# Fitting a minibinder to a putative zinc-finger protein

The surface this binder covers is largely helical, with charged and polar side chains beside a stretch of leucine, methionine and phenylalanine. It belongs to a putative zinc-finger domain-containing protein from Pasteurellaceae.

Target sequence: MHCRQATRIISDSHERPLTLQEKVGLRLHLVTCPHCRNFKQNCGKLSQLMKEFAKNSKNKKAEVLSFRTNIASSIPLLKK

Starting binder, 74 residues: SEEEEAEAAEFLAEAERERERIKRMARNGGREAREMAKLFLQMTKMIKQGPVMPTKAMLRKLRALMKFLAALLD

Co-folded model of the target and the binder:
Amino acid sequence: MHCRQATRIISDSHERPLTLQEKVGLRLHLVTCPHCRNFKQNCGKLSQLMKEFAKNSKNKKAEVLSFRTNIASSIPLLKK
Amino acid sequence: SEEEEAEAAEFLAEAERERERIKRMARNGGREAREMAKLFLQMTKMIKQGPVMPTKAMLRKLRALMKFLAALLD
Repeated sequence: MHCRQATRIISDSHERPLTLQEKVGLRLHLVTCPHCRNFKQNCGKLSQLMKEFAKNSKNKKAEVLSFRTNIASSIPLLKK
Repeated sequence: SEEEEAEAAEFLAEAERERERIKRMARNGGREAREMAKLFLQMTKMIKQGPVMPTKAMLRKLRALMKFLAALLD
């Protein structure tokens, strides 16, 4: 299993269940590859952060953040 | 695929334009902003240096993080 394949499988794991073959192959690759272990960790942090963004837009704490988010959403990336 | 490679290249170009601002946040921002900025910079570095092939979903998440960090800087 190559690093490109491993990192794609890591990314896909947040979108769909992995097959047994993918799970086993990925686990073996992660034993020998610090690069892919780091990617897996960062990929997980990113997914958790996106869940927190969605949660904050629904929660009571989101009232404070939605005040700032309303300001941020009115400043699109229009400047070039 | 060619589409995924093209999308990754476009993302990296956008990230490069924001790189200096996000680097400043990684050094000088508040605790959560520093962690988000470091995460963004680490992920873009991994994609740029290869051999990482992110999915469209991953790039969408990274673009959302980049836009959020850019809004904090304004």

The binder's first helix offers a salt bridge, while its second and third helices and the loop between them lie against the target. All structures and effects described here are computed predictions, judged at the interface, rather than measurements. Each mutant is made from and compared with the current lead, initially the starting binder.

## The loop and its flanking helices

What does asparagine in place of Met53 do in the binder's loop?

Result: The ranking hardly moves, so Met53 stays. Asparagine keeps methionine's contact with target Arg4 and the backbone hydrogen bond to Thr7, and adds packing against Arg8 without evident benefit.

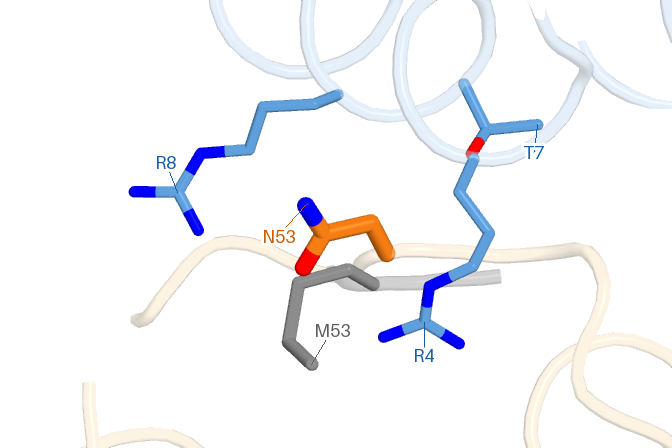
Asparagine (orange) in place of Met53 (gray, overlaid on the new pose), with target Arg4, Thr7 and Arg8 in blue. These views use one predicted model apiece and draw its polar contacts as dashes; some don't hold up in repeat predictions, and the text doesn't count them.

How does histidine in place of Gln42 fare on the second helix?

Result: The predicted effect is neutral, and Gln42 remains. Its hydrogen bond to target Asn42 gives way to a glancing contact, suggesting that this bond contributes little.

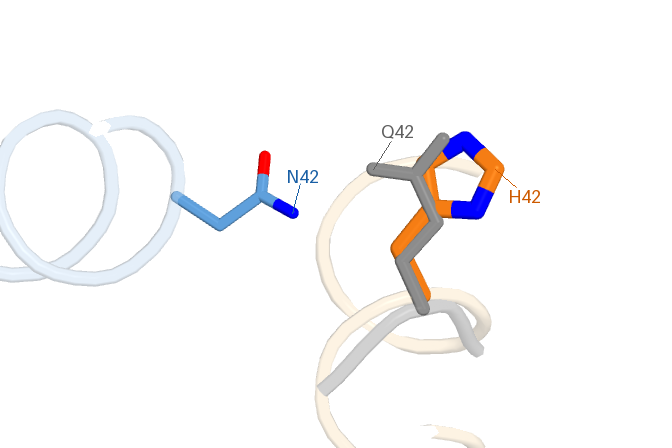
Histidine in place of Gln42, beside target Asn42.

What about phenylalanine in place of the loop's Pro51?

Result: A predicted gain makes this the current lead. Proline touches target Cys3 and His35; the larger ring also reaches Thr7 and Cys36, probably filling the patch more fully. Backbone bonding to target Arg4 passes to binder Gly50, while Met53 loses its bond to target Thr7.

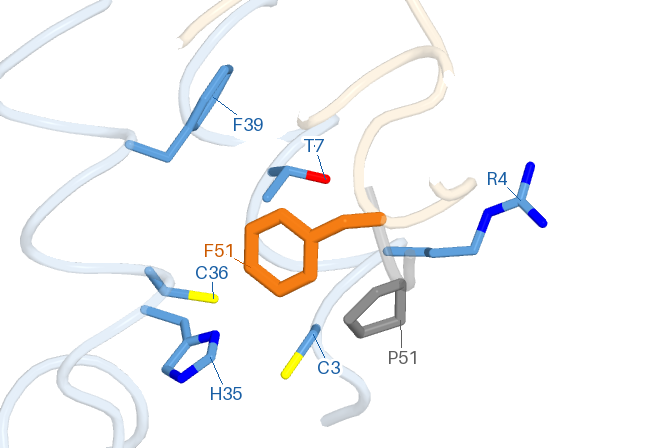
Phenylalanine in place of Pro51, among target Cys3, Thr7, His35 and Cys36.

What follows from aspartate in place of Glu4, glutamate in place of Val52 and arginine in place of Lys61?

Result: The mutant ranks far worse. On the first helix, the shorter Asp4 loses the salt bridge to target Arg8. The loop's Glu52 still meets target Thr7 and Phe39, but puts charge where valine was nonpolar. On the third helix, Arg61 trades a hydrogen bond to target Ser47 for a salt bridge to Glu15. Any of these could contribute.

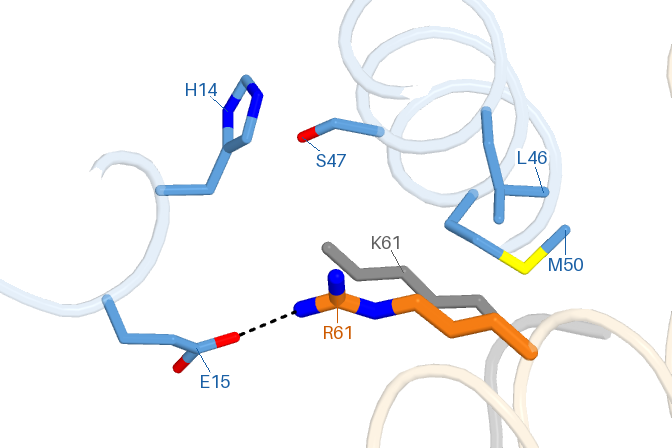
Arginine in place of Lys61, near target Glu15, Leu46, Ser47 and Met50.

How does methionine in place of Phe51 compare?

Result: It is disfavored by the calculation. Of the ring's target partners, only His35 remains, so a flexible hydrophobic chain seems a poor substitute for a broad, flat one.

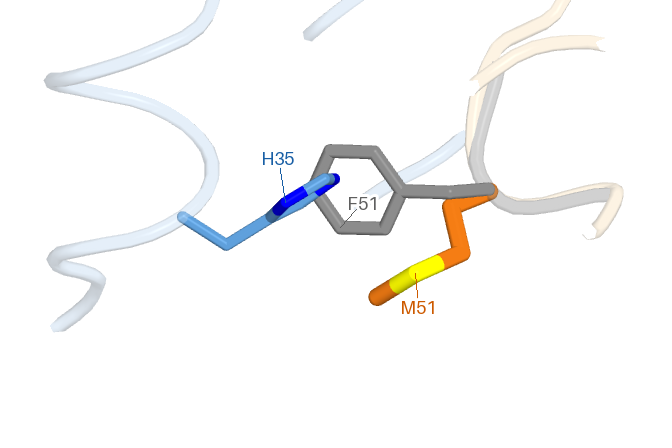
Methionine in place of Phe51, beside target His35.

With Phe51 present, what does asparagine in place of Met53 do?

Result: There is no clear change, and the current lead stands. Methionine now only grazes target Arg4. Asparagine rests against Arg4 and Arg8 and restores the backbone bond to Thr7, so added contacts need not raise the ranking.

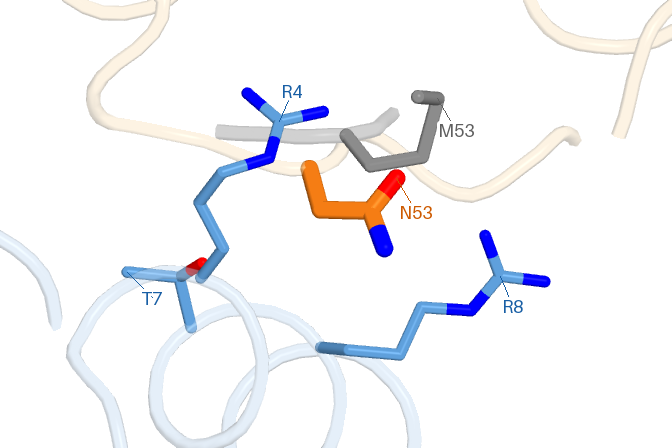
Asparagine in place of Met53, with target Arg4, Thr7 and Arg8.

## The edges of the interface

What happens with glutamine in place of Asp74, at the binder's C-terminus?

Result: The predicted effect is positive, and Gln74 joins Phe51 in the current lead. Aspartate has a backbone hydrogen bond to target Arg68, whereas glutamine finds no lasting partner. The edit removes a negative charge, but the contacts do not explain the gain.

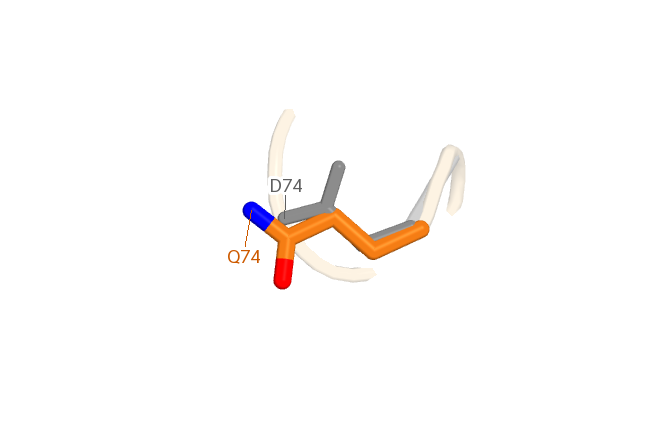
Glutamine in place of Asp74, with no target residue near enough to draw.

How does arginine in place of Ala57 fare on the third helix?

Result: It ranks worse. Arginine keeps alanine's packing against target Glu15 and adds a salt bridge to it, but binder Thr55 loses contact with target Arg8. The charge pair may not repay that disturbance.

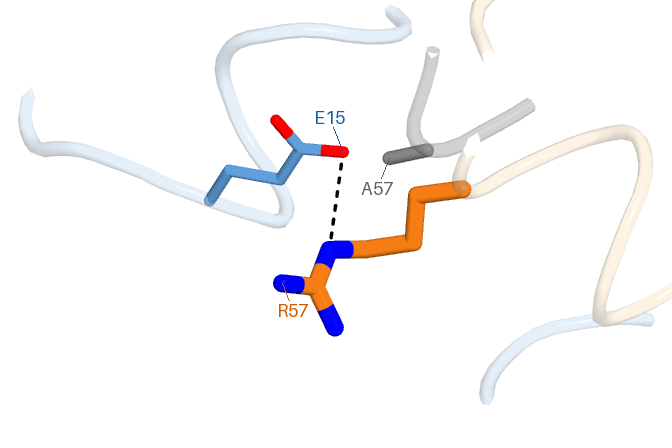
Arginine in place of Ala57, beside target Glu15.

And asparagine in place of Glu35, on the second helix?

Result: This is a predicted loss. Neither side chain holds a target contact. Packing appears elsewhere on target Val64 and Phe67, and binder Thr55 again leaves target Arg8, but the cause is unclear.

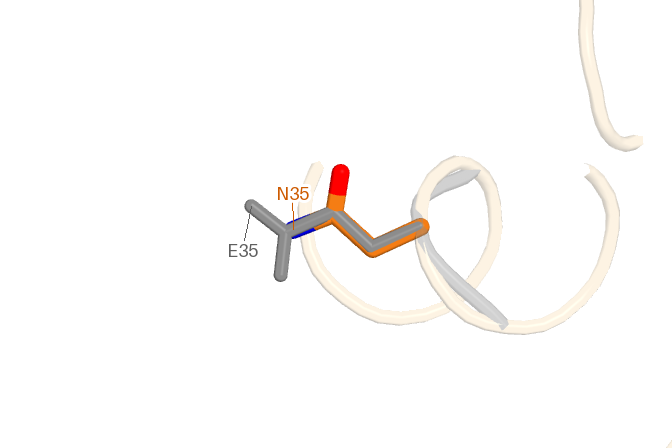
Asparagine in place of Glu35, with no target residue near enough to draw.

## The loop and the outer helical contacts

What comes of asparagine in place of Met53, methionine in place of Pro54 and arginine in place of Phe68?

Result: The mutant ranks about level and is not kept. Asn53 makes backbone bonds to target Thr7 and Arg8. Unlike proline, Met54 reaches target Phe39, which binder Met43 and Met58 give up. On the third helix, Arg68 retains the contact with target Phe53. Opposing effects may be cancelling.

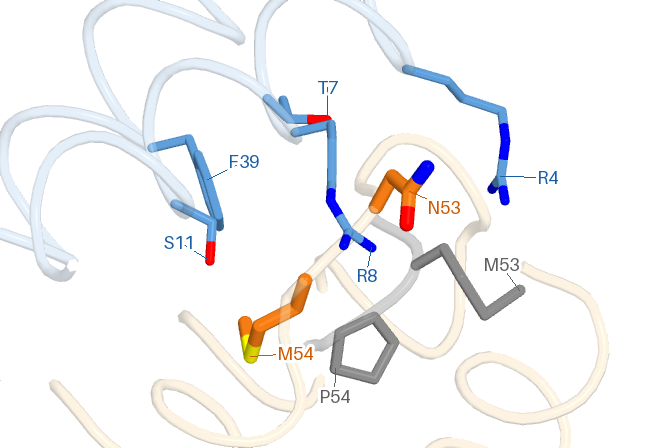
Asparagine in place of Met53 and methionine in place of Pro54, near target Arg4, Thr7, Arg8 and Phe39.

What about lysine in place of Gly50, tyrosine in place of Phe51 and glutamine in place of Leu73?

Result: The predicted effect is negative. Lys50 loses glycine's backbone bond to target Arg4. Tyr51 keeps target His35 and gains a backbone bond to Thr7, but no longer packs against Cys3, Thr7 or Cys36. Binder position 73 has no stable contact either way, so the loop edits are the likelier causes.

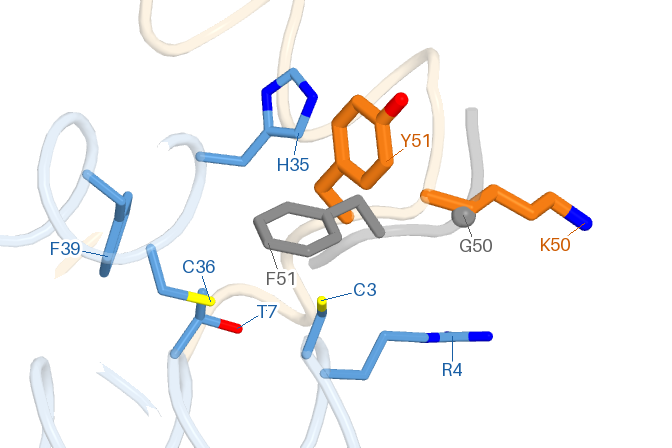
Tyrosine in place of Phe51 and lysine in place of Gly50, near target Cys3, Arg4, Thr7 and His35.

Does isoleucine in place of Glu32 matter on the second helix?

Result: The calculation is indifferent, and Glu32 stays. Isoleucine settles against target Ala72, which glutamate only brushes, but this small nonpolar contact apparently adds little.

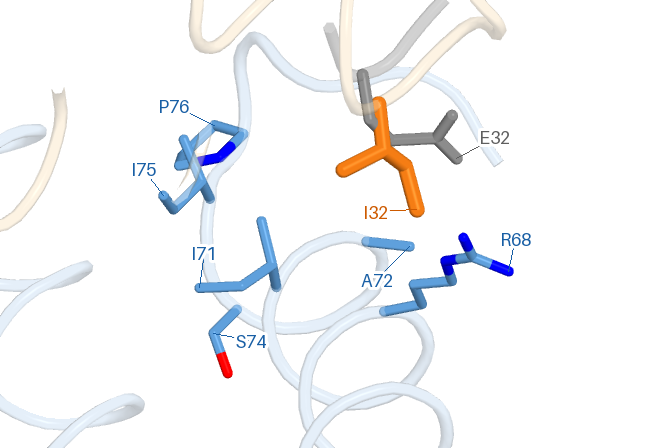
Isoleucine in place of Glu32, near target Arg68, Ile71 and Ala72.

How do aspartate in place of Glu4, aspartate in place of Phe68 and valine in place of Leu72 combine?

Result: They bring a large predicted loss. In the current lead, Glu4 pairs with target Arg8, Phe68 lies against target Phe53, and Leu72 has no regular partner. The mutant cannot be placed reliably, so its contacts are unknown. Shortening the acid and swapping a ring for a charge are both plausible costs.

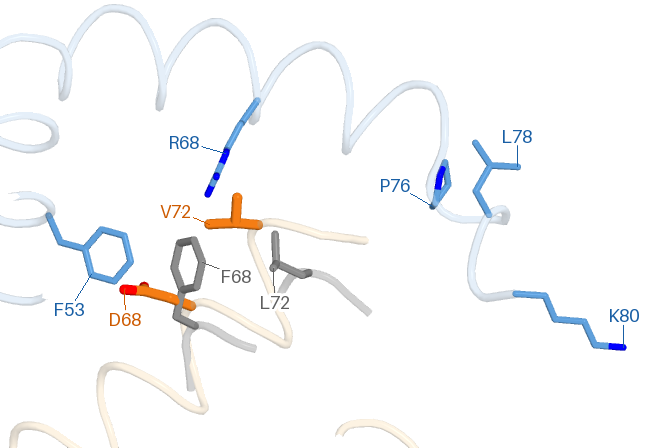
Aspartate in place of Phe68 and valine in place of Leu72, with target Phe53, Arg68 and Pro76.

What happens with alanine in place of Met36, proline in place of Phe51 and lysine in place of Arg63?

Result: The combination is strongly disfavored. On the second helix, Ala36 scarcely reaches target Leu49, which methionine covers. Pro51 gives up target Thr7 and Cys36, reversing a favored edit. Binder position 63 has no persistent contact before or after. Lost packing at both sites probably matters, in unknown shares.

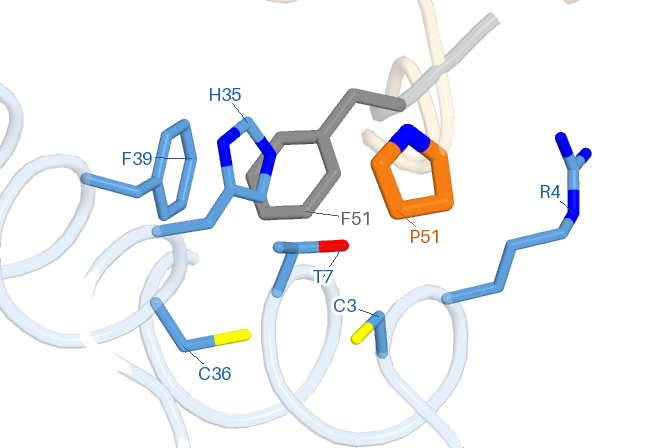
Proline in place of Phe51, among target Cys3, Thr7, His35 and Cys36.

## The loop beside the target's arginines

What does glutamine in place of Met53 do?

Result: The ranking is essentially unchanged, and Met53 stays. Where methionine skims target Arg4, glutamine hydrogen-bonds to it, packs against Arg4 and Arg8, and makes a backbone bond to Thr7. These polar contacts may merely replace bonds to water.

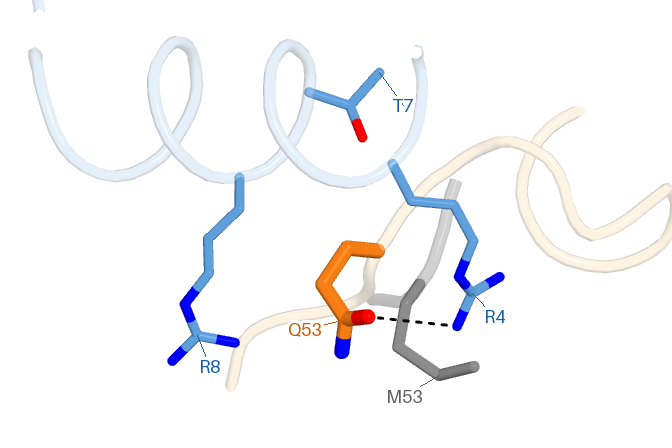
Glutamine in place of Met53, with target Arg4, Thr7 and Arg8.

What comes of asparagine in place of Met53, methionine in place of Pro54 and arginine in place of Ala57?

Result: The mutant ranks better and becomes the current lead. The pose shifts, and Asn53 makes backbone bonds to target Thr7 and Arg8, plus a further hydrogen bond to Arg8. Met54 takes over target Phe39 from binder Met43 and Met58, and Met43 gains target Cys43 and Leu46. Arg57 touches target Glu15 without a salt bridge, and Phe51 lets go of target Cys36. Asn53 alone is neutral, Arg57 alone is disfavored and Met54 is never tested alone, so the gain may depend on the combination.

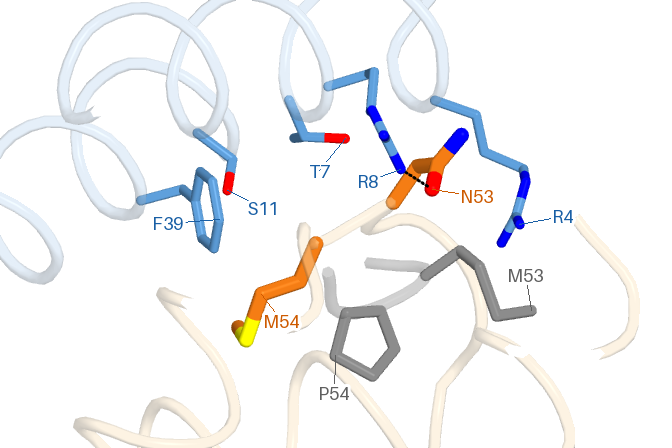
Asparagine in place of Met53 and methionine in place of Pro54, beside target Arg4, Thr7, Arg8 and Phe39.

## The whole interface

This mutant is the best overall and ranks far better than the start. It carries Phe51, Asn53, Met54, Arg57 and Gln74.

Final sequence: SEEEEAEAAEFLAEAERERERIKRMARNGGREAREMAKLFLQMTKMIKQGFVNMTKRMLRKLRALMKFLAALLQ

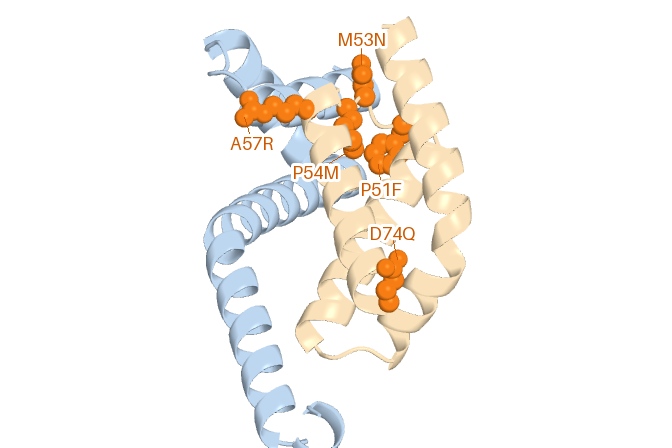
The final complex, with the target pale blue, the binder pale orange and the changed side chains as orange spheres.

The predictions favor a binder loop that fits closely against the target, with phenylalanine at position 51 over target Cys3, Thr7 and His35. They favor Asn53, Met54 and Arg57 as a set, offering hydrogen bonds to target Arg8 and nonpolar cover for Phe39. Gln74 is favored for reasons the contacts leave open.

In the modelled helices, hydrophobic Met36, Leu39, Met43, Leu62, Leu65 and Phe68 cover target Leu46, Leu49 and Phe53, while Glu4 reaches target Arg8.

The calculations disfavor methionine or proline at binder position 51, asparagine at 35, and arginine at 57 on its own. Shorter side chains at 4 or 36, acids at 52 or 68, and Lys50 with Tyr51 also look worth avoiding, though that evidence comes only from combined edits.